# Shaping a nanobody interface against a DUF3791 protein

The target is a DUF3791 domain-containing protein from Bacteroidales, possibly represented here by a single domain. The site is largely helical and mixes charged side chains with hydrophobic patches.

Target sequence: MTQDIQFQIECLATELTEMLMAEYDWDIRHALDELYSSTTFAKLNDPECGLYYQGAVYIFQFLKSEIETGKIA

Starting nanobody: QLQLVESGGGLVQAGGSMRLSCAASGSISGKVMGWHRQAPGKQRELVAAILNDRTYYDDSVKGRFTISRDNTKNTVYLQMNSLKVEDTAVYYCARMSAGNFDYAYWGQGTQVTVSS

Computed backbone of the complex, before any changes:
Amino acid sequence: MTQDIQFQIECLATELTEMLMAEYDWDIRHALDELYSSTTFAKLNDPECGLYYQGAVYIFQFLKSEIETGKIA
Amino acid sequence: QLQLVESGGGLVQAGGSMRLSCAASGSISGKVMGWHRQAPGKQRELVAAILNDRTYYDDSVKGRFTISRDNTKNTVYLQMNSLKVEDTAVYYCARMSAGNFDYAYWGQGTQVTVSS
């Protein structure tokens, strides 16, 4: 994985953390714990998936679905 | 490669104050930075974290500790007031990251000892 992709994923992770805090009124710790343990985040880091080419708003919809239903879709 | 160096620890009387510094060898802007501590016989625990203008504090330190940063100096601070003996620990600066990248960078730690 290239440094450019790693940088993009870190930027997305930061945006997703902020979006989780805003959506669910979570503190930094809770938002990070949920993000790091999610299947959505695992797919974000998967080079065969290519999810890191998408914007944070698009990715967040999968993350919301996972949190609220236990499933990404 | 990011390097983190903590300083400012030492011996302090209960009720006293101390400020820890964490100098980073590279940019910390836009990253989640944190202070963790590990007391003897206990696991390392998150004490405080900062992301941009947002902060988090563990309940045991809320109101007594303040995390801050200076992005122009690539430095994170922990101001510790009203120190208690139970705050005695090795304090570690960390950049908290995500994924299978380098998901954490840790400093070597600085000892804080609070005597009664």
């Amino acid at each position: 994985m290239t440094q450019d992709i790693q940088f993009q994923i870190e930027c997305l992770a930061t945006e997703l953390t902020e979006m989780l805090m805003a959506e669910y009124d979570w503190d930094i710790r809770h938002a990070l714990d949920e993000l790091y343990s999610s299947t959505t985040f695992a797919k974000l880091n998967d080079p065969e998936c290519g999810l890191y080419y998408q914007g944070a708003v698009y990715i967040f919809q999968f993350l919301k679905s996972e949190i609220e239903t236990g499933k990404i879709a | 490669q990011l390097q983190l160096v903590e300083s400012g620890g030492g011996l302090v009387q209960a009720g006293g104050s101390m400020r820890l510094s964490c100098a980073a060898s590279g940019s910390i802007s836009g990253k989640v930075m944190g202070w963790h501590r590990q007391a003897p016989g206990k696991q390392r625990e998150l004490v405080a974290a900062i992301l941009n203008d947002r902060t988090y504090y563990d309940d045991s330190v809320k109101g007594r500790f303040t995390i801050s940063r200076d992005n122009t100096k690539n430095t994170v601070y922990l101001q510790m007031n009203s120190l208690k003996v139970e705050d005695t620990a090795v304090y570690y600066c960390a950049r908290m990251s995500a994924g299978n990248f380098d998901y954490a960078y840790w400093g070597q730690g600085t000892q804080v000892t609070v005597s009664s």

Numbering is sequential along each chain and follows no antibody scheme. All structures and outcomes are model predictions, and experiments might show otherwise.

Initially, binder Lys31 (CDR1) and Arg95 (CDR3) form salt bridges with target Glu10. In CDR2, binder Asn52 hydrogen-bonds to target Glu18, while Tyr56 lies against target Asp27, Ile28 and Arg29. Each step modifies the incumbent, the best design so far, and only improvements are carried forward.

## 1. L51D, Y56R and F101Y

Together, L51D, Y56R and F101Y are predicted to weaken affinity. The variant has no reliable pose, but it puts charges where Leu51 meets target Thr17 and Glu18 and where Tyr56 meets target Arg29. Repulsion between like charges is plausible at both places.

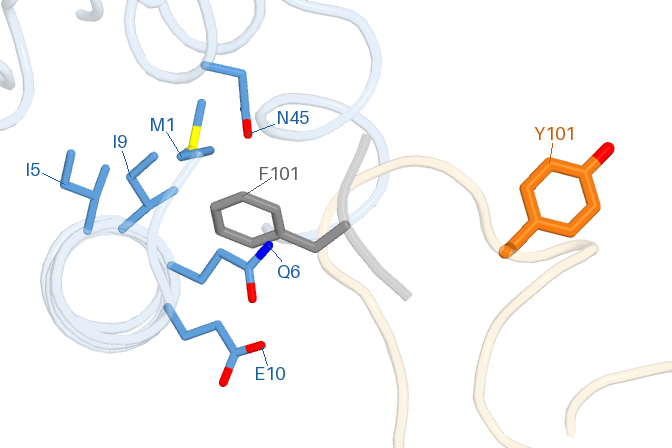
F101Y overlaid on the earlier pose near target Gln6, Glu10 and Asn45, with the old side chain gray, the new orange and target residues blue. In every panel, a dashed line is a polar contact in that particular model; the discussion ignores those that don't recur across predictions.

## 2. V32I

With V32I included, the binder is expected to track the incumbent closely. The larger CDR1 side chain keeps its contact with target Leu32 and reaches target Thr17, without evident benefit. Valine stays.

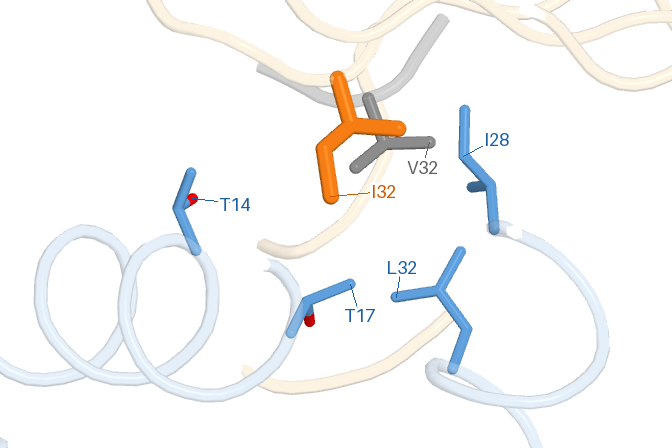
V32I beside target Thr17, Ile28 and Leu32.

## 3. G30A, M96L and F101I

Predicted binding after G30A, M96L and F101I is on par with the incumbent's. Beforehand, Gly30 makes a backbone hydrogen bond to target Thr14, Met96 grazes target Leu32 and Tyr36, and Phe101 lacks a steady partner. The new contacts are too uncertain to describe.

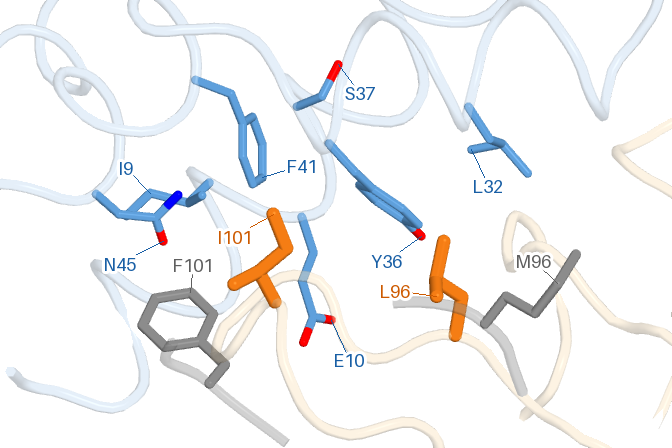
F101I and M96L overlaid on the earlier pose near target Leu32, Tyr36 and Asn45.

## 4. V32W, M96I and N100Q

In short, V32W, M96I and N100Q likely worsen modelled binding. Tryptophan may be too bulky beside target Leu32, where isoleucine is tolerated, although no dependable pose confirms this and the two CDR3 replacements may contribute.

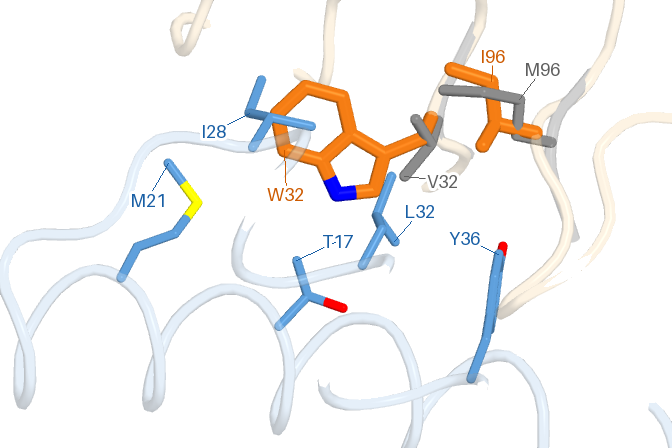
V32W and M96I overlaid on the earlier pose near target Ile28, Leu32 and Tyr36.

## 5. N52F, A98G and G99A

The computed effect of N52F, A98G and G99A is unfavorable for binding. Phenylalanine cannot reproduce the hydrogen bond from Asn52 to target Glu18, whereas the two CDR3 residues have only faint contacts to lose. This casts suspicion on N52F, though the variant cannot be placed reliably.

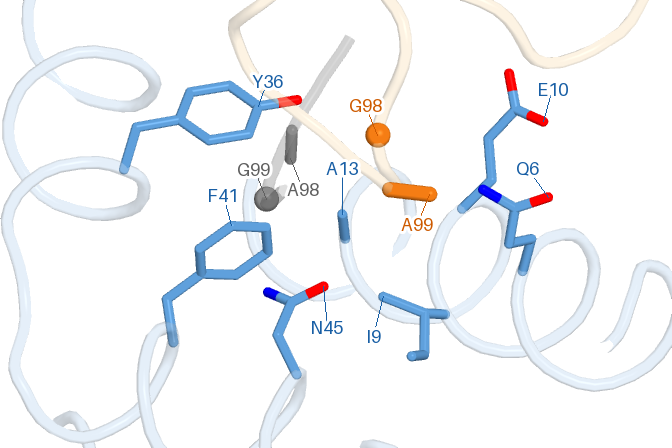
A98G and G99A near target Ala13, Tyr36, Phe41 and Asn45.

## 6. R95K, M96I and F101H

The replacements R95K, M96I and F101H leave predicted affinity about as it is. Lysine retains the charge that pairs Arg95 with target Glu10, but whether the salt bridge survives is unresolved. The starting design remains the incumbent.

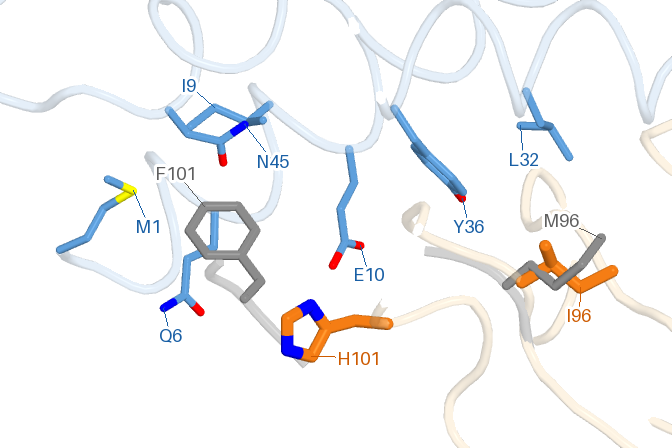
F101H and M96I overlaid on the earlier pose near target Glu10, Leu32 and Tyr36.

## 7. Y56G, M96I and A98G

Carrying Y56G, M96I and A98G, the binder is expected to outbind the incumbent, and all three are kept. Branched, hydrophobic Ile96 rests against target Leu32 and Tyr36, which methionine only brushes, while Gly98 makes little contact. Gly56 gives up most of the tyrosine's packing and Asn52 loses its hydrogen bond, but framework Leu46 gains a backbone hydrogen bond to target Arg29.

Ile96 may help, yet it also appears in steps 4 and 6 without a gain, so credit belongs to the combination.

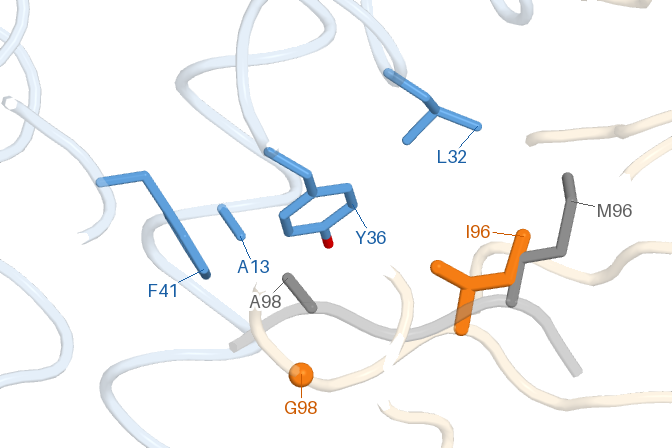
A98G and M96I beside target Leu32, Tyr36 and Phe41.

## 8. K31W, G56Y and S97A

Modelled binding after K31W, G56Y and S97A is far better than the incumbent's, and this variant takes over. Lys31 by now only skims target Phe7 and Glu10, whereas the broad tryptophan ring covers both, along with target Cys11. Restored Tyr56 again lies across target Asp27, Ile28 and Arg29. Position 97 trades packing against target Glu10 for a backbone hydrogen bond to target Tyr36.

Binder Asn52 and Tyr105 also gain hydrogen bonds, to target Glu18 and Glu10 respectively. Added aromatic packing plausibly matters, though no replacement is isolated.

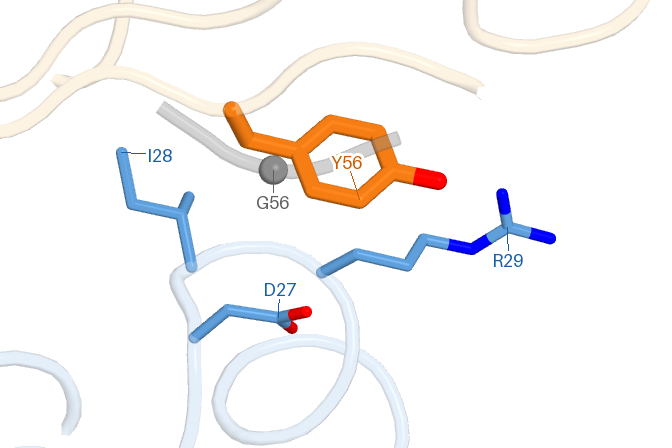
G56Y beside target Asp27, Ile28 and Arg29.

## 9. F101S

For F101S, the prediction is likely better binding, and serine is adopted. Neither residue touches the target steadily at this stage, so direct contacts do not explain the gain. Binder Tyr103 now meets target Tyr36, perhaps because CDR3 settles differently, while Arg54 leaves target Ile28.

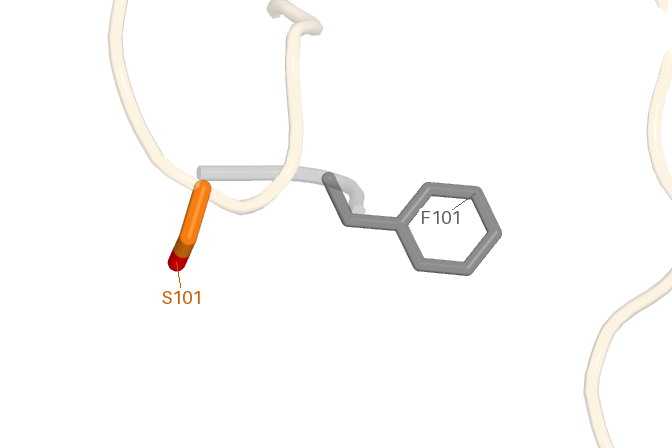
F101S with the old binder overlaid on the new pose and no target residue close enough to draw.

## 10. L51T, G98Y and G99S

The predicted effect of L51T, G98Y and G99S is strongly unfavorable for binding. Threonine offers less hydrophobic surface than Leu51 presents to target Glu18 and Ile28, and tyrosine may crowd CDR3 near target Gln6 and Glu10. Without a trustworthy pose, both explanations remain tentative.

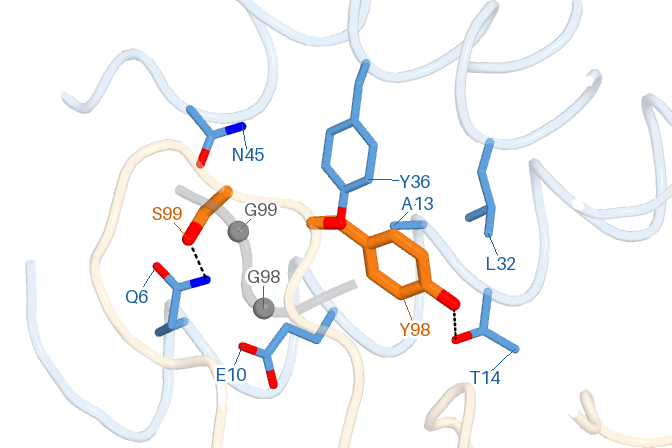
G98Y and G99S near target Gln6, Glu10 and Tyr36.

## 11. G99A

On its own, G99A improves predicted affinity and is retained. Glycine lightly touches target Gln6, Phe41 and Asn45, and alanine sits just as lightly against target Gln6 and Glu10. Binder Tyr103, however, gains a backbone hydrogen bond to target Tyr36, suggesting that the methyl group steadies the loop. This strengthens the case against N52F in step 5.

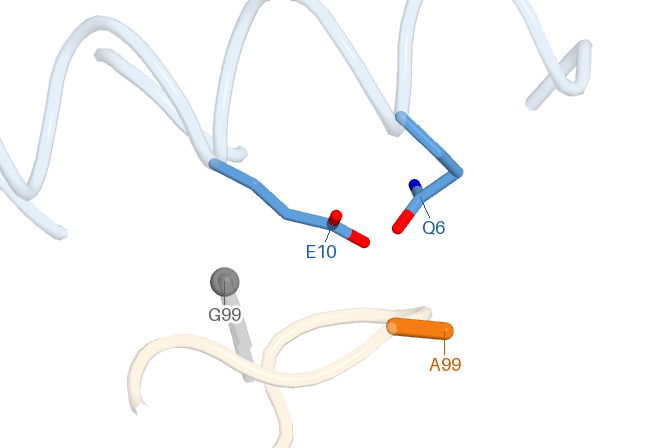
G99A near target Gln6 and Glu10, with the old binder overlaid on the new pose.

## 12. V32L, A97L and N100Y

With V32L, A97L and N100Y, the binder is expected to fall far short of the incumbent. Both leucines add packing, with Leu97 reaching target Ala13, Thr14, Leu32 and Tyr36, and Tyr100 also meets target Tyr36. Yet the backbone hydrogen bonds from Asn100 to target Gln6 and from Tyr103 to target Tyr36 disappear. The extra bulk may displace more useful interactions.

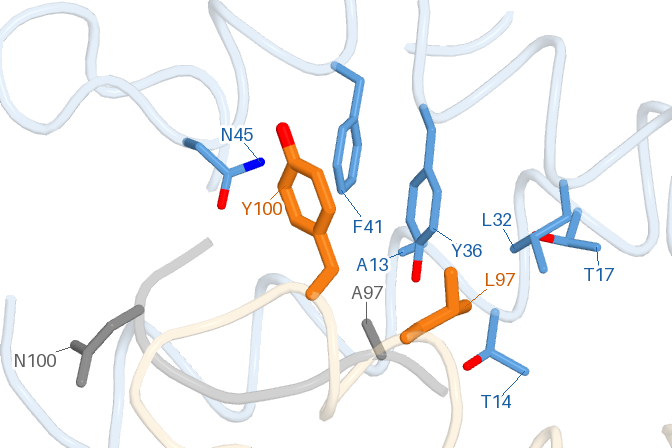
A97L and N100Y beside target Ala13, Thr14, Leu32 and Tyr36.

## 13. W31P, I96G and N100F

Computed binding after W31P, I96G and N100F is far worse than the incumbent's. Proline touches the same residues as tryptophan but has less surface to offer. Gly96 surrenders the packing against target Leu32 and Tyr36, which Phe100 takes up in place of the bond to target Gln6. The pose also shifts, making blame hard to assign.

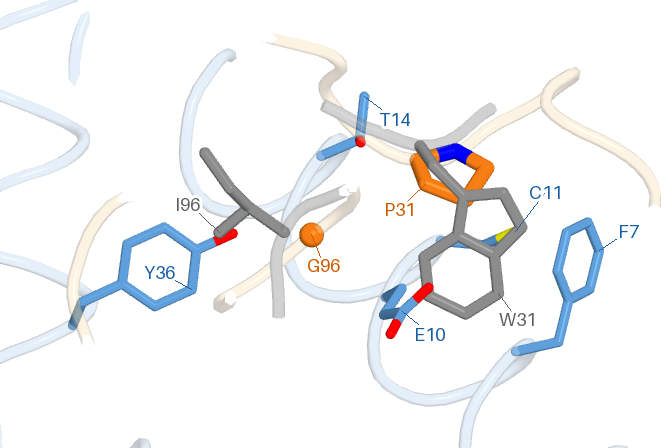
W31P and I96G near target Phe7, Cys11 and Tyr36, with the old binder overlaid on the new pose.

## 14. R54E, R95T and S101L

In brief, R54E, R95T and S101L likely make predicted binding much worse. In the incumbent, Arg54 leans on target Met21, Arg95 pairs with target Glu10, and Ser101 now hydrogen-bonds to target Asn45. No convincing pose emerges, but threonine cannot form the salt bridge, leucine lacks a hydroxyl, and glutamate may be repelled by target Asp27.

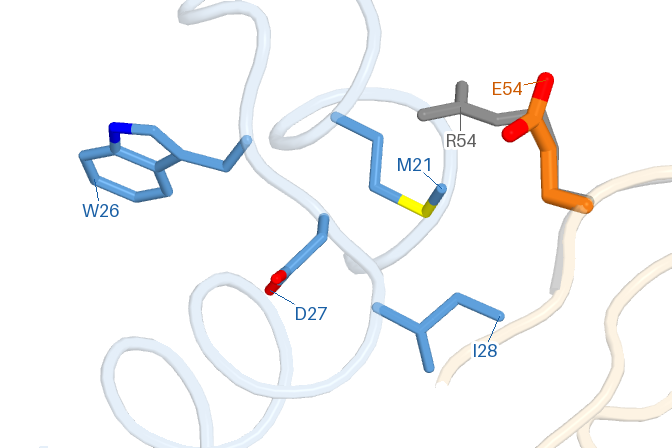
R54E near target Met21, Trp26 and Asp27.

## 15. R54Y, G98S and N100F

The modelled effect of R54Y, G98S and N100F is unfavorable for binding. Tyr54 keeps target Met21 and adds target Ile28, and Ser98 gains a backbone hydrogen bond to target Tyr36. However, Phe100 swaps the hydrogen bond to target Gln6 for packing against target Met1 and Gln6, and Leu51 leaves target Ile28. These losses may outweigh the additions.

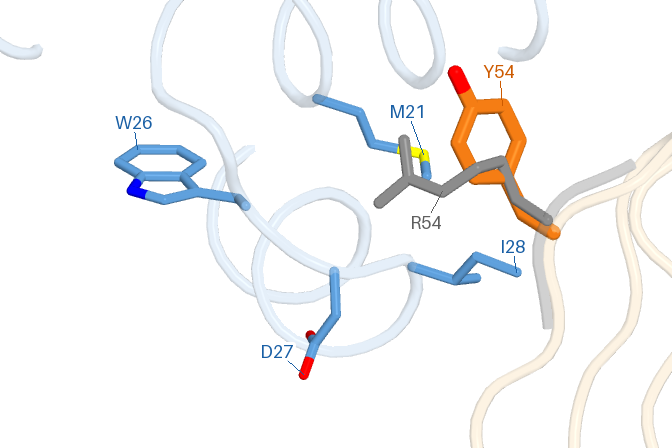
R54Y beside target Met21, Trp26 and Ile28.

## 16. N100T

The single replacement N100T weakens predicted affinity. Threonine loses the backbone hydrogen bond to target Gln6 and only grazes target Tyr36, Phe41 and Asn45. Ala99 gains a backbone hydrogen bond to target Asn45, but Tyr103 loses its own to target Tyr36. Asparagine may therefore support a loop shape that branched threonine disturbs.

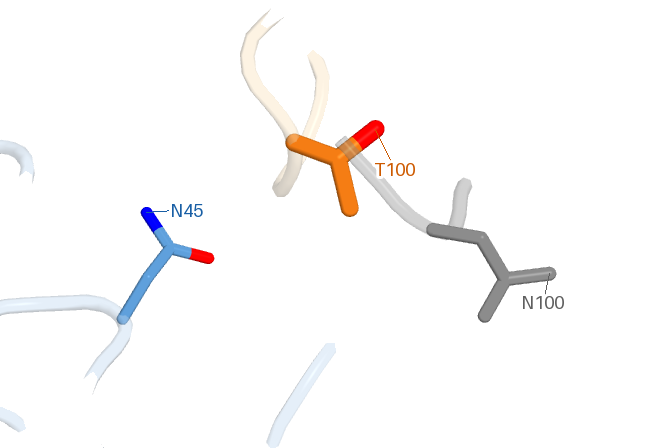
N100T near target Asn45, with the old binder overlaid on the new pose.

## The final design and what the target favors

The best design comes from step 11. It carries K31W, M96I, S97A, A98G, G99A and F101S, has a confidently modelled interface, and is predicted to bind far better than the start.

Final sequence: QLQLVESGGGLVQAGGSMRLSCAASGSISGWVMGWHRQAPGKQRELVAAILNDRTYYDDSVKGRFTISRDNTKNTVYLQMNSLKVEDTAVYYCARIAGANSDYAYWGQGTQVTVSS

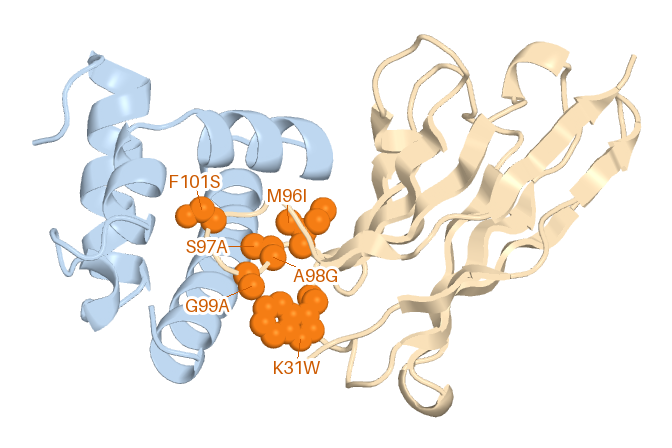
The final complex, with the target pale blue, the binder pale orange and side chains that differ from the start as orange spheres.

The predictions favor aromatic residues at binder positions 31 and 56, covering the patches around target Phe7 and Ile28, with isoleucine at 96 against target Leu32 and Tyr36. They also favor keeping a positive charge at 95 for target Glu10, Leu51 and Asn52 beside target Glu18, and Arg54 against target Met21. These preferences rest on grouped replacements.

Single replacements support Ala99, Asn100 and Ser101, in a CDR3 with small residues at 97 and 98, where Tyr103 and Tyr105 engage target Tyr36 and Glu10 respectively. Designs fare worse in the predictions when they add large side chains at binder positions 97, 98 or 100, or bring like charges together around CDR2. Added packing appears a poor trade when it costs the loop's backbone hydrogen bonds.